The target is a NIPSNAP domain-containing protein from Archaea, possibly a single domain of it: MIMVSYGRFKEFKANLWQDWFNKEGNIQKLKEALPNGAKYLGAYLIVNGTADYDFEIWYELDNWAVIDVWRDHAKWYEFYEEKVKEIGVFDKWTRSRFLRTIHDVIVFEPKP

The starting design is a 65-residue minibinder: GEEEEEELIEELKEKIEELIENGVTHPIDIFANAVDLVHDYAGDSMKLYWEGLSILKSLTEEALQ

Modelled complex:
């Protein structure tokens, strides 16, 4: 499954976020902060106001059990507090969309 | 707090039940349609956000059993 983290920048702060992602080692620090079963796919700026938010970060999760692993993954919170929150560029964040492949047709089946 | 978490749980249960009644039965679809309640609960707290996602996941699993 795919998790897309999304949010908005504070006024005139998009370049600071872009600069952070382009600074050597910052993407690697993000990757190292992820729990087992989560993979960074990419980060994107939304161009020309085509959505109600300004950026996306795409992750692949092996399955949704990874959510519980991430909840308990101390390195993520340390990384977040030290490297992400202190940039101070976000107006709105801690938002996620969840995607599945259209081919994943799981039929609910009663358990015994 | 504890009271806010209990309120989240009740809101999520009602939302999940509504989704299932309307034919939304894929666990990820239920999760994706209810996640805004977690966003509202968490505000800007990364900790409350991941805790709320885990609660939603557990409640979705229970409802589909």
């Amino acid at each position: 499954m795919i998790m897309v983290s999304y949010g908005r920048f504070k006024e005139f702060k998009a370049n600071l976020w872009q600069d952070w992602f382009n600074k050597e080692g910052n993407i690697q620090k993000l990757k190292e902060a992820l729990p087992n079963g989560a993979k960074y796919l990419g980060a994107y700026l939304i161009v020309n106001g085509t959505a109600d938010y300004d950026f996306e970060i795409w992750y692949e999760l092996d399955n949704w059990a990874v959510i519980d692993v991430w909840r308990d993954h101390a390195k993520w919170y340390e990384f977040y507090e030290e490297k992400v929150k202190e940039i101070g560029v976000f107006d709105k964040w801690t938002r996620s969309r969840f995607l599945r492949t259209i081919h994943d047709v799981i039929v609910f089946e009663p358990k015994p | 707090g504890e009271e806010e978490e209990e309120e989240l749980i009740e809101e999520l249960k009602e939302k999940i039940e509504e989704l299932i009644e309307n034919g939304v039965t894929h666990p990820i679809d239920i999760f994706a349609n209810a996640v805004d309640l977690v966003h509202d609960y968490a505000g800007d707290s990364m900790k409350l956000y991941w805790e709320g996602l885990s609660i939603l996941k557990s409640l979705t699993e229970e409802a589909l059993q």

The site combines target helices carrying Trp64, Ile67, Asp68, Arg71 and Tyr77, a strand running through Arg95, Ser96 and Phe98, and a loop bearing Arg100. The binder meets it mainly with helices 2 and 3. All structures and outcomes here are computed rather than measured. Each step makes substitutions in the parent, the best design up to that point.

## Step 1: Positions 31 and 60

Binder Phe31 goes to Leu and Thr60 to Ile. Phe31 lies against target Trp64, Ile67 and Phe98, and Thr60 against Trp64. Predicted binding goes up, and this variant becomes the parent.

Leu31 keeps Trp64 and Phe98, Ile60 stays on Trp64, and binder Ile28, Val35 and Lys47 gain contacts. Aliphatic side chains may fit better around the target's indole, though either substitution could be responsible.

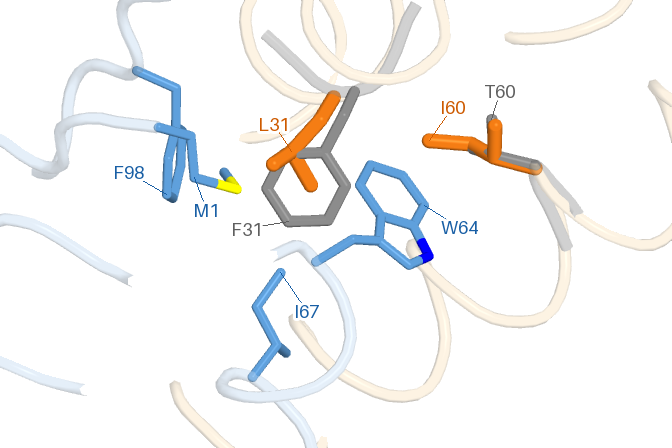
Phe31 to Leu and Thr60 to Ile, old side chains gray and new ones orange, with target Trp64, Ile67 and Phe98 in blue. These views use one predicted model apiece and draw its polar contacts as dashes; the text follows the consensus of the predictions, so the two can differ.

## Step 2: Positions 32 and 37

Ala32 to Gly and Leu37 to Ile are built into helix 2. Ala32 grazes target Phe98, while Leu37 has no lasting contact. The variant is predicted to be neither stronger nor weaker, so the parent stays.

Gly32 still grazes Phe98. Binder Leu31 gains target Ile67 while several contacts with Trp64 lapse, shifts that may offset each other.

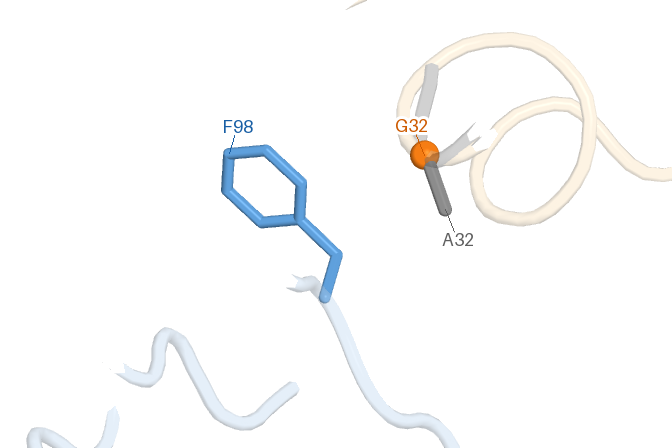
Ala32 to Gly beside target Phe98.

## Step 3: Positions 11, 37 and 46

The substitutions are Glu11 to Lys, Leu37 to Ile and Met46 to Pro. Only Met46 engages the target, at Tyr77 and Tyr80. The target is expected to find this a tighter partner, and all three are carried forward.

Pro46 touches the same tyrosines, binder Ala32 settles onto target Phe98, and Lys11 and Ile37 stay off the interface. Proline may steady the beginning of helix 3, but its contribution is not isolated.

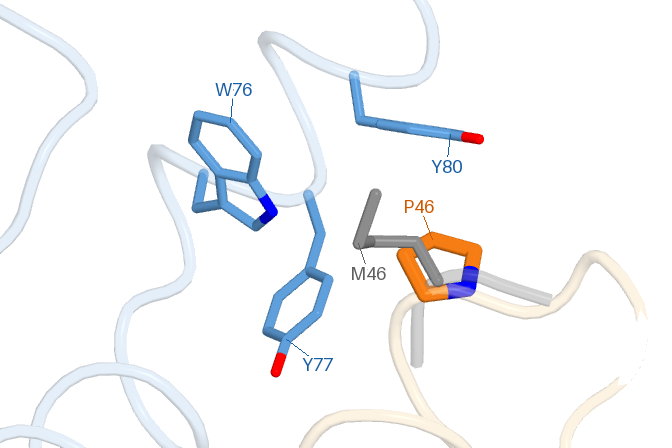
Met46 to Pro with target Trp76, Tyr77 and Tyr80.

## Step 4: Positions 36 and 60

Asp36 to His replaces a salt-bridge partner of target Arg95, and Ile60 to Gln alters a contact with Trp64. The modelled interface is plausibly much less stable, and the parent stands.

His36 makes no steady contact, and binder Asp40 also loses its bridge to Arg95. Gln60 still reaches Trp64, but is polar. Lost charge pairing and poorer hydrophobic cover could both contribute.

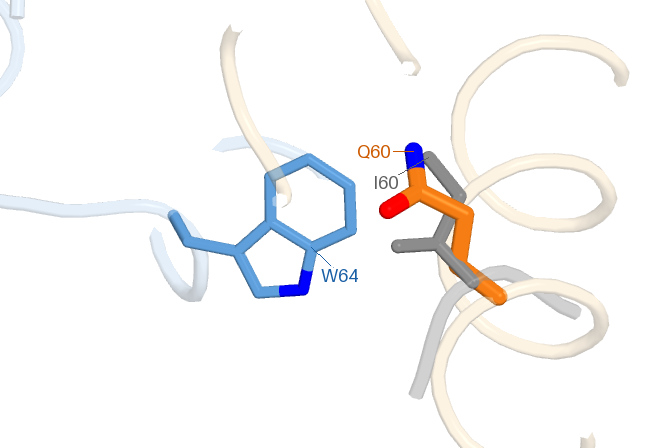
Ile60 to Gln against target Trp64.

## Step 5: Positions 32 and 54

Next come Ala32 to Trp and Ser54 to Gln. Ala32 rests on target Phe98, and Ser54 hydrogen-bonds to Asp68 and Arg71. Computed binding drops sharply, so neither is kept.

Trp32 lies on target Ser96 and Arg97 instead of Phe98. Gln54 retains the hydrogen bond to Asp68 but loses that to Arg71. Either residue may be too large for its position.

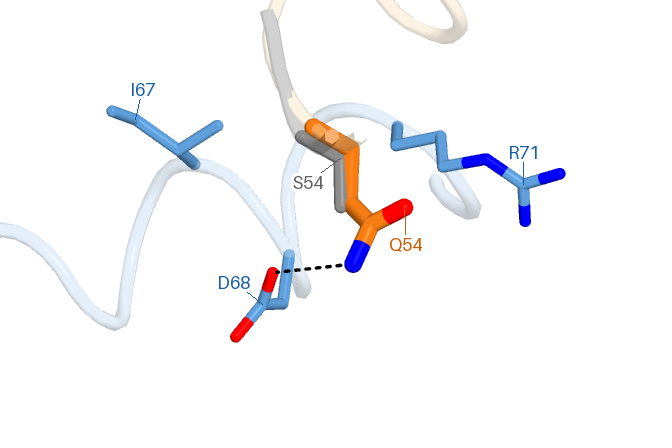
Ser54 to Gln with target Ile67, Asp68 and Arg71.

## Step 6: Positions 32 and 49

This variant combines Ala32 to Gly with Tyr49 to Phe. Ala32 contacts target Phe98, while Tyr49 touches and hydrogen-bonds to Ser96. It is predicted to be the stronger binder and becomes the parent.

Both new residues only brush those partners, so the contacts do not explain the gain. Gly32 brought no evident benefit in step 2, which tentatively points to Phe49; perhaps the hydroxyl costs more to desolvate than its bond repays.

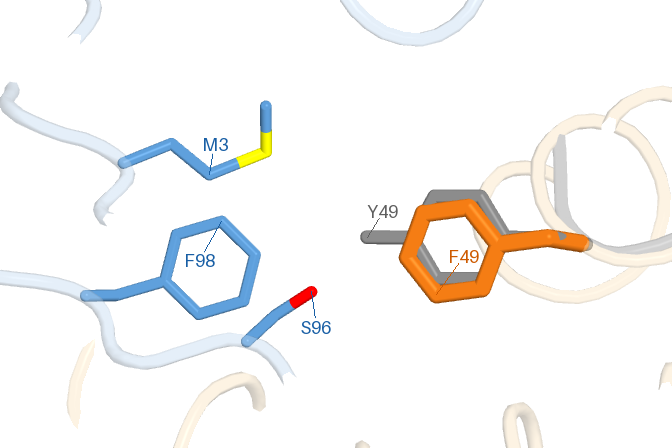
Tyr49 to Phe near target Met3, Ser96 and Phe98.

## Step 7: Positions 39 and 50

His39 goes to Tyr and Trp50 to Leu. His39 hydrogen-bonds to the target strand at Thr94 and Ser96, and Trp50 nestles among Met3, Ile67, Trp70, Arg71 and Tyr77. The target is expected to find this a far looser partner, and the parent remains.

Leu50 no longer reaches Met3 or Ile67, and Tyr39 keeps its bonds to Ser96 but not to the Thr94 backbone. An underfilled pocket and disturbed strand bonding are both likely costs.

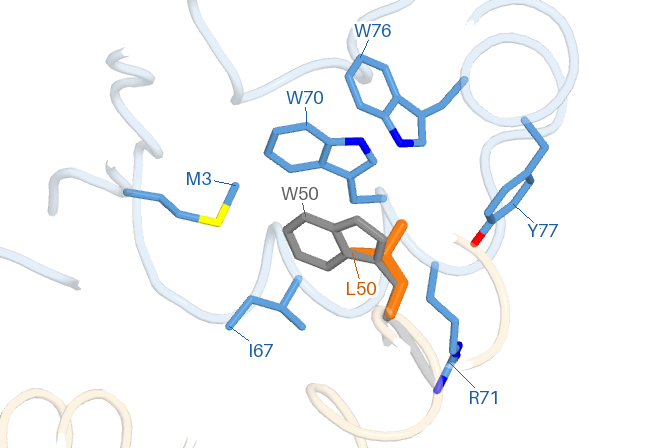
Trp50 to Leu among target Met3, Ile67, Trp70, Arg71 and Tyr77.

## Step 8: Positions 26 and 40

His26 to Tyr changes a loop residue touching target Arg100 and Ile106, and Asp40 to Trp replaces a salt bridge to Arg95. The computed interface is plausibly less stable, so the pair is dropped.

Tyr26 holds only Arg100, and Trp40 finds no steady partner. Binder Asp36 also loses its backbone hydrogen bond with Arg95, suggesting that a weakened grip on that arginine is part of the cost.

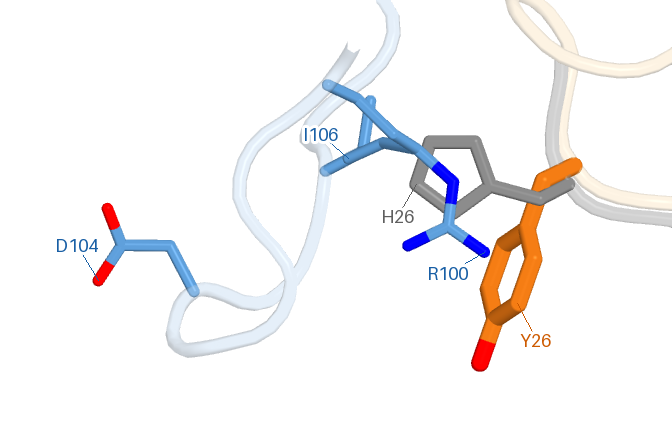
His26 to Tyr near target Arg100, Asp104 and Ile106.

## Step 9: Positions 32 and 46

Here Gly32 goes to Val and Pro46 to Phe. Gly32 skims target Phe98, and Pro46 sits against Tyr77 and Tyr80. Predicted binding falls steeply, leaving the parent in place.

Phe46 keeps the tyrosines. Val32 now presses on Phe98, while binder Val35 loses target Ser96 and Phe98. Added bulk may push helix 2 off the strand, and any bracing from proline would be gone.

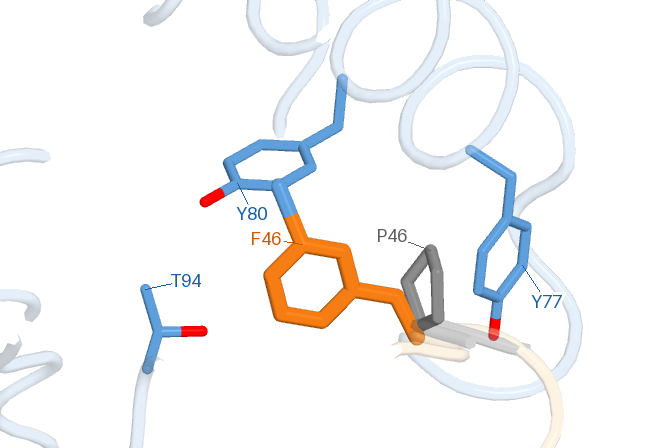
Pro46 to Phe with target Tyr77, Tyr80 and Thr94.

## Step 10: Positions 29 and 31

Asp29 to Leu and Leu31 to Tyr are made together. Asp29 forms a salt bridge with target Arg100, and Leu31 contacts Ile67 and Phe98. The variant is modelled as much the weaker binder and is set aside.

Leu29 hardly reaches Arg100. Tyr31 adds Trp64, but binder Leu53, Glu61 and Leu64 lose contacts. The missing charge pair probably hurts, and the larger ring may displace helix 3.

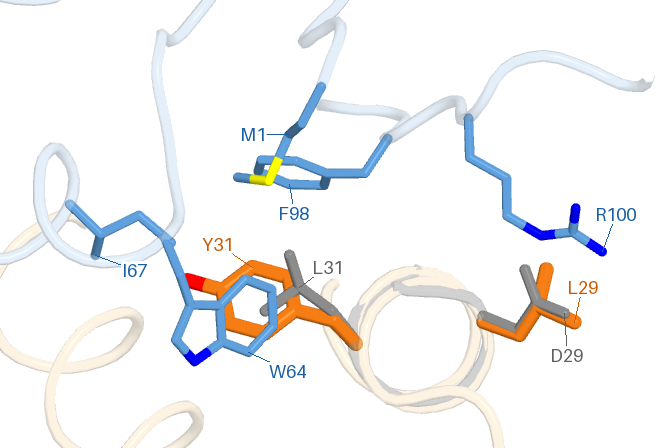
Leu31 to Tyr and Asp29 to Leu with target Trp64, Ile67, Phe98 and Arg100.

## Step 11: Positions 13 and 34

Lys13 to Arg, in helix 1, and Ala34 to Ser, in helix 2, alter residues with no persistent target contact. The target is expected to find this an essentially unchanged partner, and the parent is retained.

Neither new residue joins the interface, which probably explains the tolerance, although binder His39 loses its hydrogen bond to the target's Thr94 backbone.

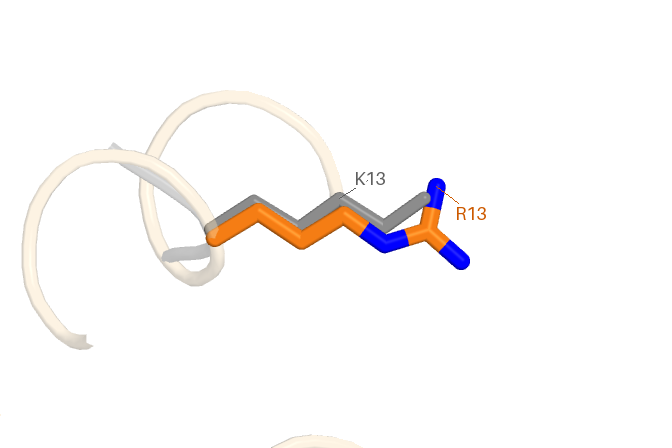
Lys13 to Arg, with no target residue close enough to draw.

## Step 12: Positions 35 and 50

Val35 to Tyr changes a residue lying on target Ser96 and Phe98, and Trp50 to Met changes the occupant of the pocket between Met3 and Tyr77. The modelled interface is plausibly far less stable, and neither is adopted.

Met50 misses Met3, as leucine did, again suggesting an incompletely filled pocket. Tyr35 bonds to the Ser96 backbone while binder His39 loses that bond, so the new interaction looks like a mere exchange.

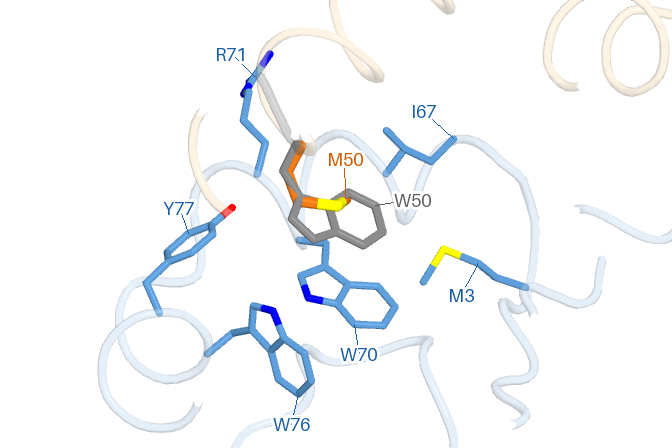
Trp50 to Met among target Met3, Ile67, Trp70, Arg71 and Tyr77.

## Step 13: Positions 31 and 60

Leu31 to Phe and Ile60 to Thr restore the starting residues. Leu31 touches target Ile67 and Phe98, and Ile60 touches Trp64. Predicted binding goes down, so the parent holds.

Phe31 adds Trp64 and Thr60 keeps it, while binder Asp44 comes near the like-charged target Asp91. The result agrees with step 1 and suggests that fit matters more here than touching extra residues.

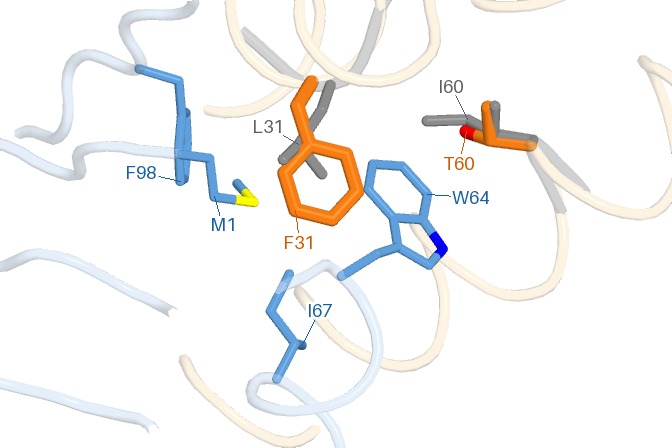
Leu31 to Phe and Ile60 to Thr with target Trp64, Ile67 and Phe98.

## Step 14: Positions 39 and 51

This variant carries His39 to Arg and Glu51 to Arg. His39 bonds to target Thr94 and Ser96 and leans on Arg95; Glu51 lies against Arg71. It is computed to be the weaker binder and goes no further.

Arg39 shifts to Trp93 and Thr94, abandoning Ser96, and Arg51 scarcely meets Arg71. Both put positive charge near target arginines, which is probably unfavorable.

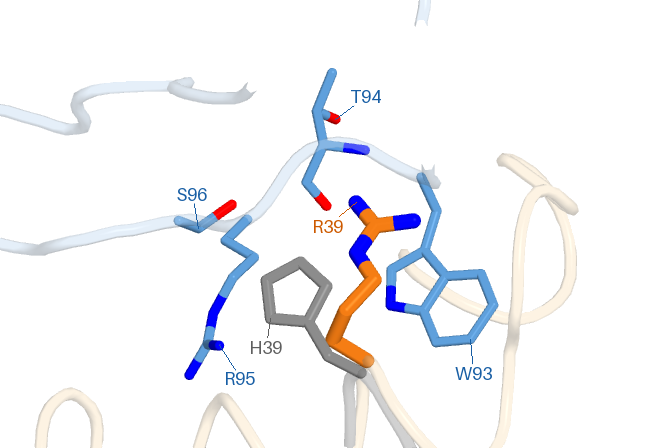
His39 to Arg along target Trp93, Thr94, Arg95 and Ser96.

## Step 15: Positions 46 and 60

Pro46 returns to Met and Ile60 to Thr. Pro46 contacts target Tyr77 and Tyr80, and Ile60 contacts Trp64. The target is predicted to find this a looser partner, so the parent is kept.

The same partners remain, and Met46 even adds Trp76, so contacts alone do not account for the loss. Proline's rigidity or isoleucine's larger nonpolar surface may be what is missing.

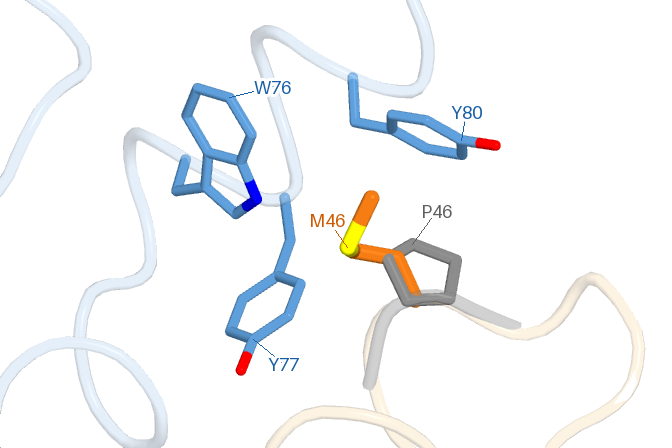
Pro46 to Met beside target Trp76, Tyr77 and Tyr80.

## Step 16: Positions 34 and 39

Ala34 to Ser, away from the interface, accompanies His39 to Asn, at the residue bonded to target Thr94 and Ser96. The computed interface is plausibly much less stable, and the variant is discarded.

Asn39 keeps the Ser96 backbone bond but loses those to Thr94 and the Ser96 side chain. Since Ser34 was tolerated in step 11, Asn39 is the likelier cause, perhaps being too short to span these partners.

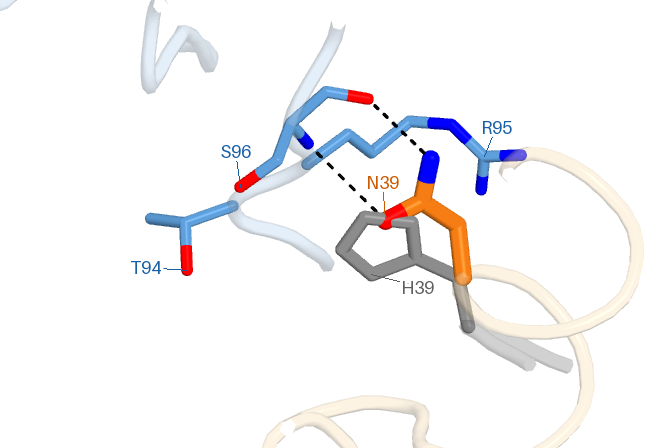
His39 to Asn with target Thr94, Arg95 and Ser96.

## Step 17: Positions 26 and 40

His26 goes to Asn and Asp40 to Met. His26 rests on target Arg100 and Ile106, and Asp40 pairs with Arg95. Predicted binding declines, and the parent stays.

Asn26 gains a hydrogen bond to Arg100 but leaves Ile106. Met40 has no stable contact, and binder Asp36 loses its backbone bond with Arg95. These losses echo step 8, so either position may be responsible.

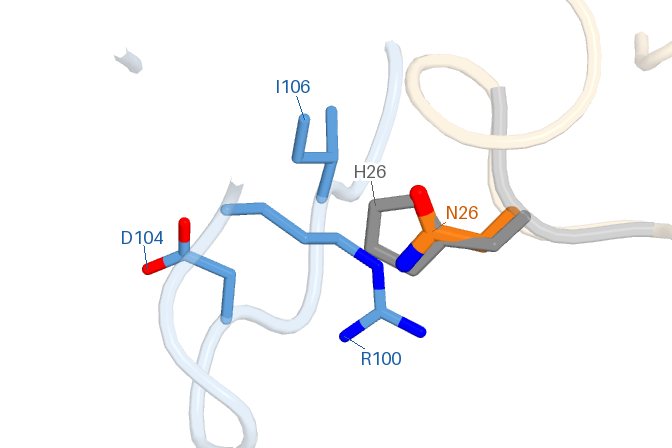
His26 to Asn near target Arg100, Asp104 and Ile106.

## The resulting design and what the target wants

The best design comes from step 6 and is predicted to bind far better than the start, with a confidently modelled interface. It carries Glu11 to Lys, Phe31 to Leu, Ala32 to Gly, Leu37 to Ile, Met46 to Pro, Tyr49 to Phe and Thr60 to Ile.

Its sequence is: GEEEEEELIEKLKEKIEELIENGVTHPIDILGNAVDIVHDYAGDSPKLFWEGLSILKSLIEEALQ

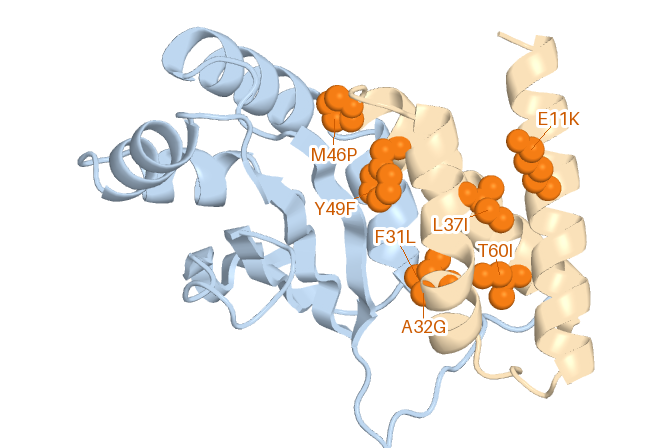
The whole final complex, target pale blue and binder pale orange, with side chains that differ from the start as orange spheres.

Because substitutions always came in groups, individual preferences are inferences. Along the target's strand and adjoining loop, the predictions favor polar partners: binder His39 bonding to Thr94 and Ser96, aspartates at 36 and 40 facing Arg95, and aspartate at 29 facing Arg100, with histidine at 26 reaching Ile106.

For the hydrophobic surface, they favor tryptophan at binder position 50, reaching to target Met3; leucine at 31 and valine at 35 on Phe98; isoleucine at 60 on Trp64; and proline at 46 against Tyr77 and Tyr80. Phenylalanine appears to suit position 49, and a small serine at 54 links target Asp68 and Arg71.

The predictions disfavor bulk at binder position 32, aromatic rings at 31, smaller residues at 50, polar ones at 60, replacing His39, and removing the acidic residues that face the target's arginines.